Designing a nanobody against a uracil-DNA glycosylase

The target is the type-4 uracil-DNA glycosylase of Thermus thermophilus.

Target sequence: MTLELLQAQAQNCTACRLMEGRTRVVFGEGNPDAKLMIVGEGPGEEEDKTGRPFVGKAGQLLNRILEAAGIPREEVYITNIVKCRPPQNRAPLPDEAKICTDKWLLKQIELIAPQIIVPLGAVAAEFFLGEKVSITKVRGKWYEWHGIKVFPMFHPAYLLRNPSRAPGSPKHLTWLDIQEVKRALDALPPKERRPVKAVSQEPLF

Starting nanobody: QLQLVESGGGLVQAGGSMRLSCAASRNVVGFDMGWHRQAPGKQRELVAKIFGSSTDYADSVKGRFTISRDNTKNTVYLQMNSLKVEDTAVYYCAALNSLFGVSYWGQGTQVTVSS

The predicted pose of the binder on its target:
């Protein structure tokens, strides 16, 4: 199973009711061998139209956040808890999130094998922390999920509604948080390269 | 933390040329990079700035100064041609990120233009 094959399978997913309102499945994008995986809540309007994660206003702000810390977006893998846009951009329901994460996100994490996961916002953070959380209380701290380091951050949409740069503001805290992510990313050892011939796939085609 | 180190300053005759360099300690793609100067007894003023491929210059240096960057070397340059005595100042490299309202400054390099 490769990430490309998994993505192709996801394009026609009918596992939960979110398929009814979507235009396109938003599987994820980026480096399939990324050290850093970013996980948001779910697709918005622009993501639904394009099939790409984080391309609307919140996504453009995410790009600026990554650039400010010197993290190229193309080196990261970006996805969401749910891959289909909820009606009227509501938060995903618990059963929708469980179905979608069981079917797609856990397999994405297994295939990519990231060393750091950054959940953006409470919905994503709750998945990795295993309990309801206040994002303001859990952001900016290191956790562990199945041997992977987890660092929750504010969702960029929250920054759009809270534009202040004052000390203690969401933007100020996000600056501190993304710098800590960059520090940790730079301190990581190289990912183990897969042996070329020892683990080759079975079909010659 | 971002550190900026200027080099290339010194003494030059009026009409001459000089190139300043600013070495950054990390990738600065997400920053507006710029050169500012402060002449004796005057306020620090913007000379040139660059973000991506977009450049902007103070009126007093247009056509004479060129800002450029090499992201592979994390370095920003200021090519100064047709120098005038009034260009004499301490030149500072600056990095600004407007999203977060943060700025970083070098310690400066002296440029002295003699008549």
């Amino acid at each position: 199973m490769t990430l490309e094959l998994l993505q192709a399978q996801a394009q026609n997913c009918t596992a939960c009711r979110l398929m009814e309102g979507r235009t396109r499945v938003v599987f994820g994008e980026g480096n399939p061998d990324a050290k850093l995986m970013i996980v948001g809540e779910g697709p918005g309007e622009e993501e639904d139209k394009t099939g790409r994660p984080f391309v609307g206003k919140a996504g453009q702000l995410l790009n600026r956040i990554l650039e400010a810390a010197g993290i190229p977006r193309e080196e990261v893998y970006i996805t969401n808890i749910v891959k289909c846009r909820p009606p009227q951009n509501r938060a995903p329901l618990p059963d929708e999130a469980k179905i979608c994460t069981d079917k797609w996100l856990l397999k994405q994490i297994e295939l990519i094998a990231p060393q750091i996961i950054v959940p953006l916002g409470a919905v994503a953070a709750e998945f990795f922390l295993g309990e309801k959380v206040s994002i303001t209380k859990v952001r900016g701290k290191w956790y562990e999920w199945h041997g992977i380091k987890v660092f929750p951050m504010f969702h960029p949409a929250y920054l759009l509604r809270n534009p202040s740069r004052a000390p203690g503001s969401p933007k100020h805290l996000t600056w501190l948080d993304i710098q800590e992510v960059k520090r940790a990313l730079d301190a990581l050892p190289p990912k183990e390269r897969r042996p070329v011939k020892a683990v080759s796939q079975e079909p010659l085609f | 933390q971002l550190q900026l180190v200027e080099s290339g300053g010194g003494l030059v005759q009026a009409g001459g040329s000089m190139r300043l360099s600013c070495a950054a300690s990390r990738n600065v793609v997400g920053f507006d990079m710029g050169w500012h100067r402060q002449a004796p007894g005057k306020q620090r003023e913007l000379v040139a700035k660059i973000f991506g491929s977009s450049t902007d210059y103070a009126d007093s240096v247009k056509g004479r100064f060129t800002i450029s960057r090499d992201n592979t070397k994390n370095t920003v340059y200021l090519q100064m041609n047709s120098l005038k005595v009034e260009d004499t100042a301490v030149y500072y490299c600056a990095a600004l990120n407007s999203l977060f309202g943060v700025s970083y400054w070098g310690q400066g390099t002296q440029v002295t233009v003699s008549s």

All structures and binding outcomes here are computed predictions, untested by experiment.

How would you characterise the effect of G30->A, in the binder's CDR1, where glycine only grazes target E67 and A68? Predicted binding is impaired, so the starting design remains the parent, the best design so far. Alanine rests against both residues, and binder Q1 gains a backbone hydrogen bond to target Q179. However, binder F31, L99 and F100 lose contact with target A68, K171 and T174 respectively, suggesting that the added methyl shifts the fit.

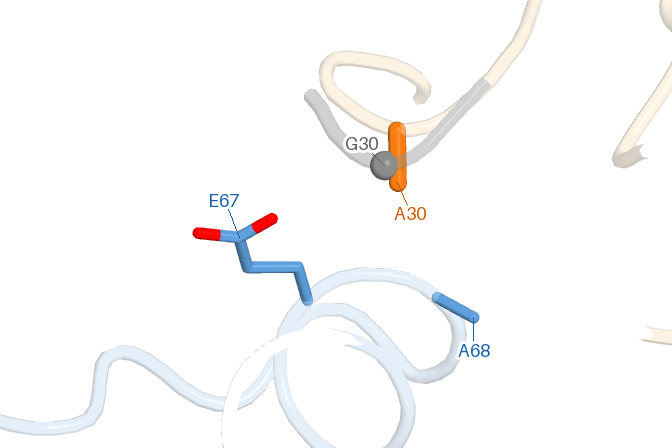
G30->A beside target E67 and A68, with the old side chain gray, the new one orange and target residues blue. In every panel, a dashed line is a polar contact in that particular model; the description keeps to bonds found in a majority of the models.

Is the binder improved by V102->L, at a CDR3 valine lying against target W175? It appears so: predicted binding improves, and this design becomes the parent. Leucine keeps that contact, while binder R26 gains a hydrogen bond to the backbone of target E67. The longer hydrophobic side chain may sit better on the tryptophan ring.

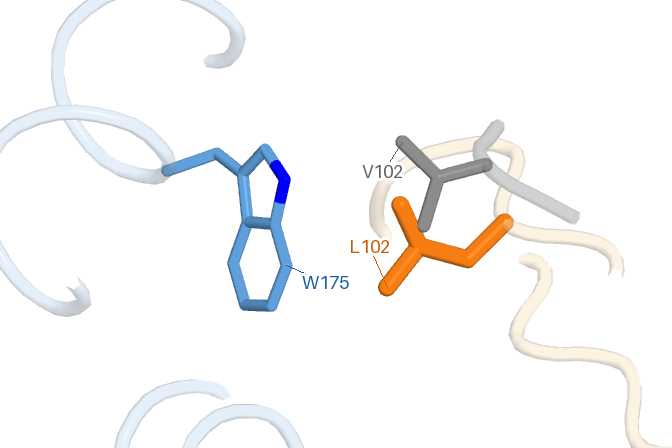
V102->L beside target W175.

Does G30->A + L96->Y + L102->V leave binding intact, given that G30 brushes target E67, L96 in CDR3 has no lasting contact, and L102 meets target W175? Yes, and predicted binding improves slightly, so all three substitutions carry forward. A30 nestles against target E67 and A68, and V102 still meets W175. Binder Y96 and Y104 hydrogen-bond to target R165 and W175 respectively, although binder R26 loses its bond to target E67 and binder L99 its contact with target K171. Tyrosine's polar tip is a plausible source of the gain, since the other two choices fare worse separately, but Y96 is not tested alone.

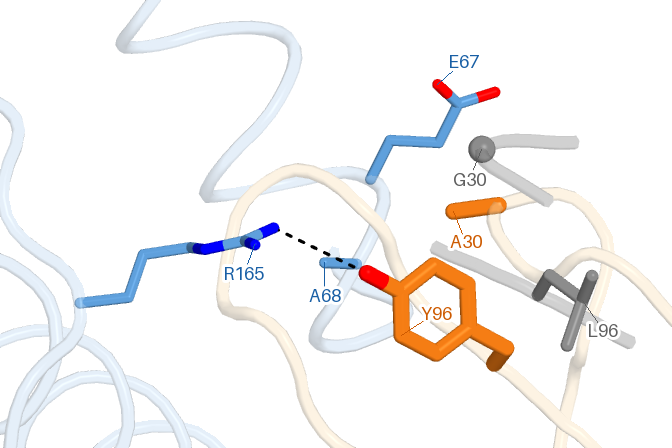
G30->A and L96->Y with target E67, A68 and R165.

True or false: S98->E, at a CDR3 serine whose backbone hydrogen-bonds to target R165, changes binding very little? True, by prediction, and the parent stays. Glutamate keeps the backbone bond and adds a salt bridge to target R64, while binder R26 bonds to the backbone of target A69. Binder Y104 loses its hydrogen bond to target W175, which may offset these gains.

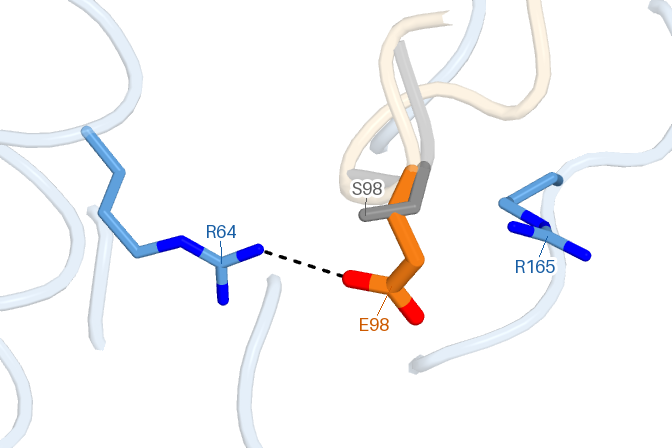
S98->E with target R64 and R165.

Does G52->K + S53->T + S103->G, changing two CDR2 residues and a CDR3 residue that lack stable target contacts, compromise recognition? Yes, predicted recognition suffers, and the parent is kept. None of the new residues engages the target steadily either. Binder Q1 and V29 gain contacts with target Q179 and E67 respectively, but binder Y104 loses its hydrogen bond to target W175. A glycine next to Y104 might loosen the loop, though the contacts do not single out a cause.

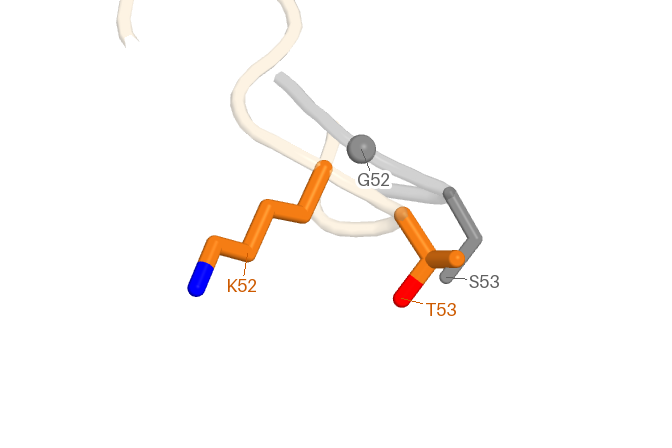
G52->K and S53->T, with no target residue near enough to draw.

What is the binding outcome of A30->R + L99->W + G101->Q, where A30 touches target E67 and A68, L99 sits against target L61, R64 and I65, and G101 skims target R165? Predicted binding is severely impaired, and the design is dropped. It has no reliable modelled placement, so new contacts cannot be assigned. All three residues grow, which may crowd the interface.

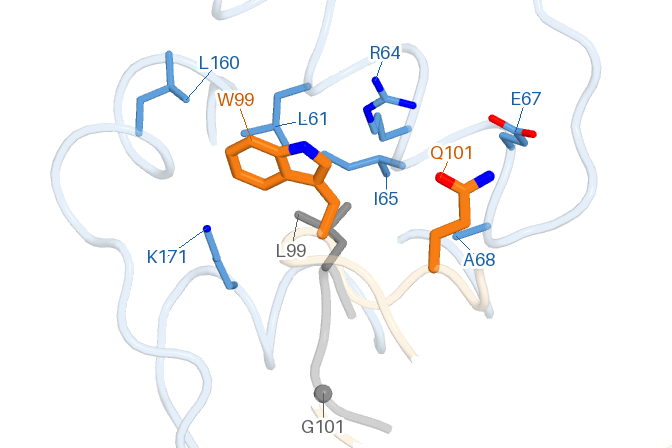
L99->W and G101->Q with target residues including L61, R64, I65 and K171.

Is the binder improved by L99->V + F100->L + V102->L, when L99 rests on target L61, R64 and I65, F100 on target I65, A68, K171, T174 and W175, and V102 on W175? It appears not; predicted binding worsens greatly, and the parent stands. No dependable complex emerges, although every replacement is hydrophobic. Since L102 helps in an earlier parent, the likelier problem is that smaller side chains at 99 and 100 fit the target's helices poorly.

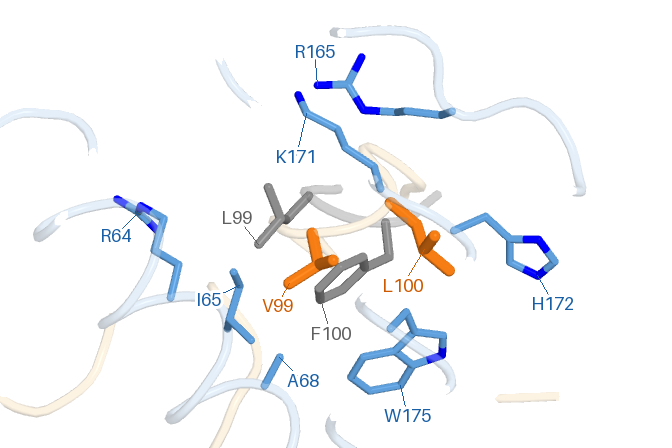
L99->V and F100->L with target residues including R64, I65, A68 and W175.

Does F100->W alone leave binding intact, replacing the ring that lies among target I65, A68, K171, T174 and W175? No, it sharply impairs predicted binding, and phenylalanine is retained. The binder's position on the target becomes uncertain. This single substitution shows that being aromatic is not enough in the model: the site probably suits the size and shape of a phenyl ring.

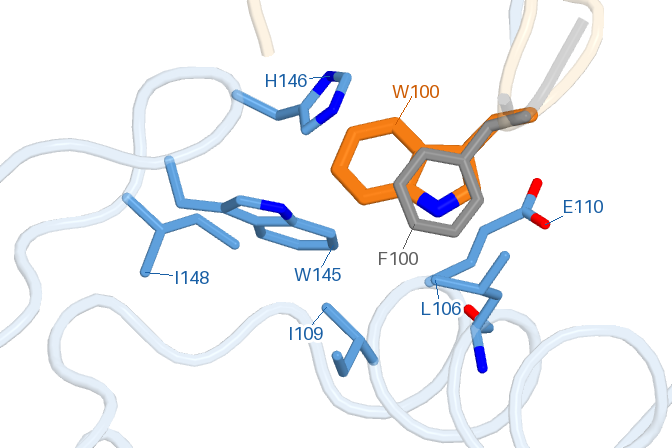
F100->W, with the parent overlaid on the new pose, near target L106, I109, W145 and I148.

True or false: N97->E + L99->Q + G101->W matters little, where N97 and G101 lightly touch target A68 and R165 respectively, and L99 contacts target L61, R64 and I65? False; predicted binding deteriorates drastically, and nothing carries forward. The modelled arrangement is too uncertain to interpret. Polar glutamine may be a poor match for leucine's hydrophobic neighbours, but the added charge or bulk could also be responsible.

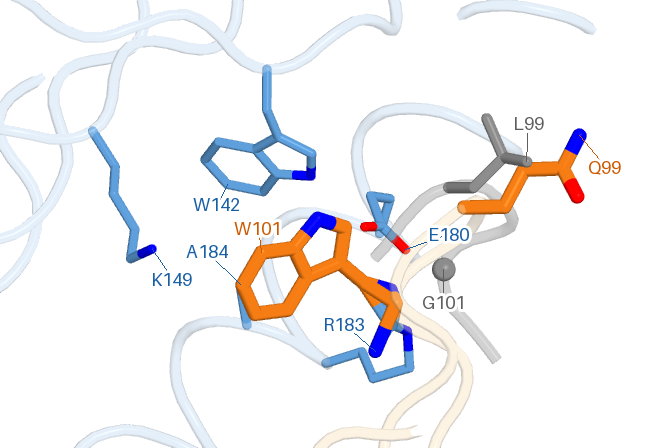
L99->Q and G101->W, with the parent overlaid on the new pose, near target W142, K149, E180 and R183.

Does M33->V + G52->K + S98->E compromise recognition, given that M33 in CDR1 and G52 have no regular target partner and S98 bonds through its backbone to target R165? No, predicted recognition improves, and this becomes the parent. K52 forms a salt bridge with target E67, and E98 forms one with target R64 while keeping the backbone bond. V33 makes no persistent contact. Complementing both charges plausibly helps, but context seems to matter: E98 alone is neutral, and K52 forms no bridge in its earlier combination. An indirect role for V33 remains possible.

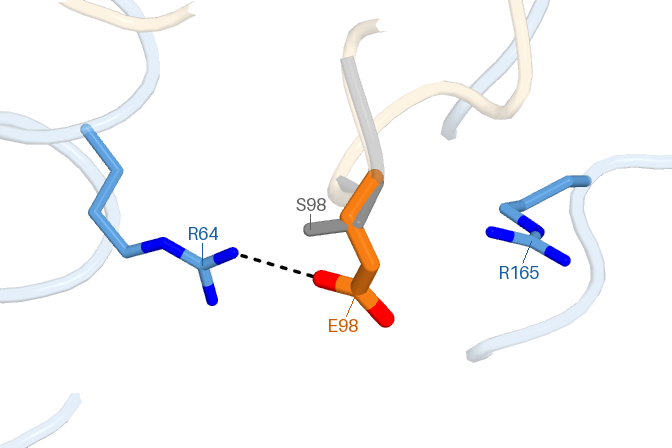
S98->E beside target R64 and R165.

How does binding respond to L99->D + F100->M + Y104->N, where L99 and F100 cover the target's helical patch around I65, and Y104 both touches and hydrogen-bonds to target W175? Predicted binding is greatly impaired, leaving the parent in place. No trustworthy pose is found. Putting a charge against hydrophobic residues while removing two aromatic rings probably dismantles the central packing, though the effects cannot be separated.

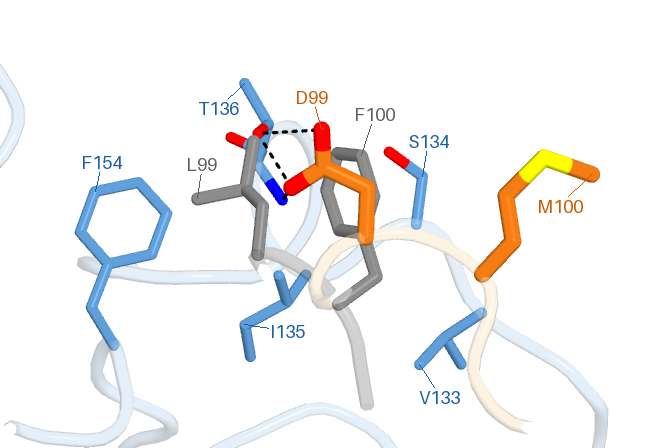
L99->D and F100->M, with the parent overlaid on the new pose, near target V133, I135 and F154.

Is the binder improved by D32->E + S53->T + E98->S, when D32 and S53 lack steady contacts and E98 pairs with target R64 and bonds to target R165? It appears not; predicted binding is about the same, and the parent is retained. E32 and T53 find no partners, and serine keeps the backbone bond but gives up the salt bridge. This again suggests that the bridge to R64 contributes little.

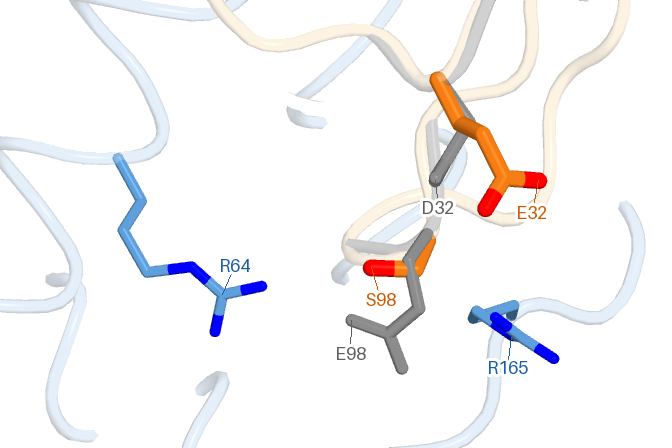
D32->E and E98->S with target R64 and R165.

Does K52->G + Y96->T + E98->S leave binding intact, where K52 and E98 form salt bridges with target E67 and R64, and Y96 hydrogen-bonds to target R165? No, it impairs predicted binding, and the design is set aside. Those side-chain interactions vanish and binder Y104 stops packing against target W175, though the backbone bond at 98 survives. Because S98 is tolerated in the previous design, losing K52, Y96 or both is the likelier cause.

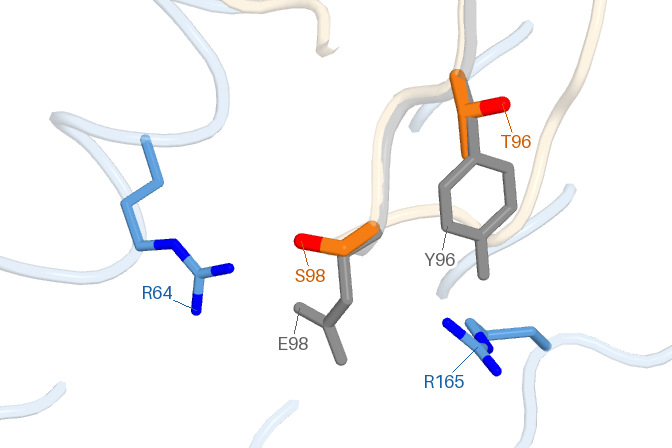
Y96->T and E98->S with target R64 and R165.

True or false: V29->N + L99->Y + F100->I hardly alters binding, where V29 in CDR1 just reaches target E67, and L99 and F100 lie against the target helices bearing I65 and W175? False; predicted binding deteriorates steeply, and the parent stays. The binder cannot be placed with confidence. A larger residue at 99 and a smaller, branched one at 100 probably mismatch the surface, although N29 may contribute.

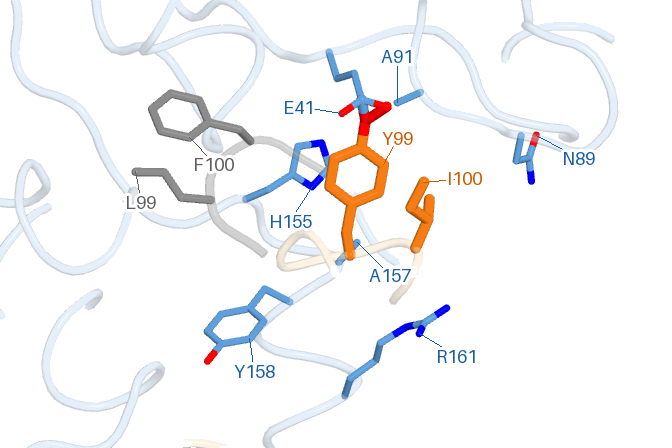
L99->Y and F100->I, with the parent overlaid on the new pose, near target H155, A157, Y158 and R161.

The best design overall carries G30->A + M33->V + G52->K + L96->Y + S98->E. Its interface is modelled with confidence, and its predicted binding is far better than that of the starting nanobody.

Final sequence: QLQLVESGGGLVQAGGSMRLSCAASRNVVAFDVGWHRQAPGKQRELVAKIFKSSTDYADSVKGRFTISRDNTKNTVYLQMNSLKVEDTAVYYCAAYNELFGVSYWGQGTQVTVSS

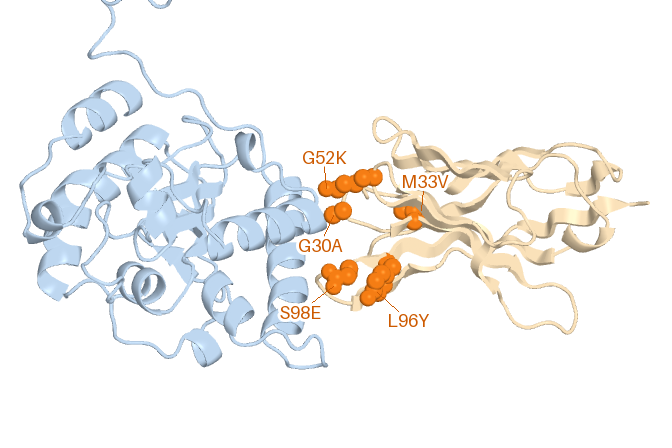
The final complex, with the target pale blue, the binder pale orange and side chains that differ from the start as orange spheres.

Against this target, the predictions favor a closely fitted hydrophobic pair in CDR3: binder L99 on target L61, R64 and I65, and binder F100 among target I65, A68, K171, T174 and W175. Target W175 also suits valine or leucine at binder position 102 and a hydrogen-bonding tyrosine at 104. Around this core, the favored combination has binder K52 pairing with target E67, binder Y96 bonding to target R165, and binder R26 bonding to the backbone of target A68 and A69. Binder position 98 accepts serine or glutamate, while the value of alanine at 30 seems to depend on its context.

The predictions argue against stripping away the polar contacts together and, above all, against reshaping the hydrophobic pair. Every design that changes L99 or F100 is predicted to bind far worse, even with similar chemistry, although only F100 is tested on its own.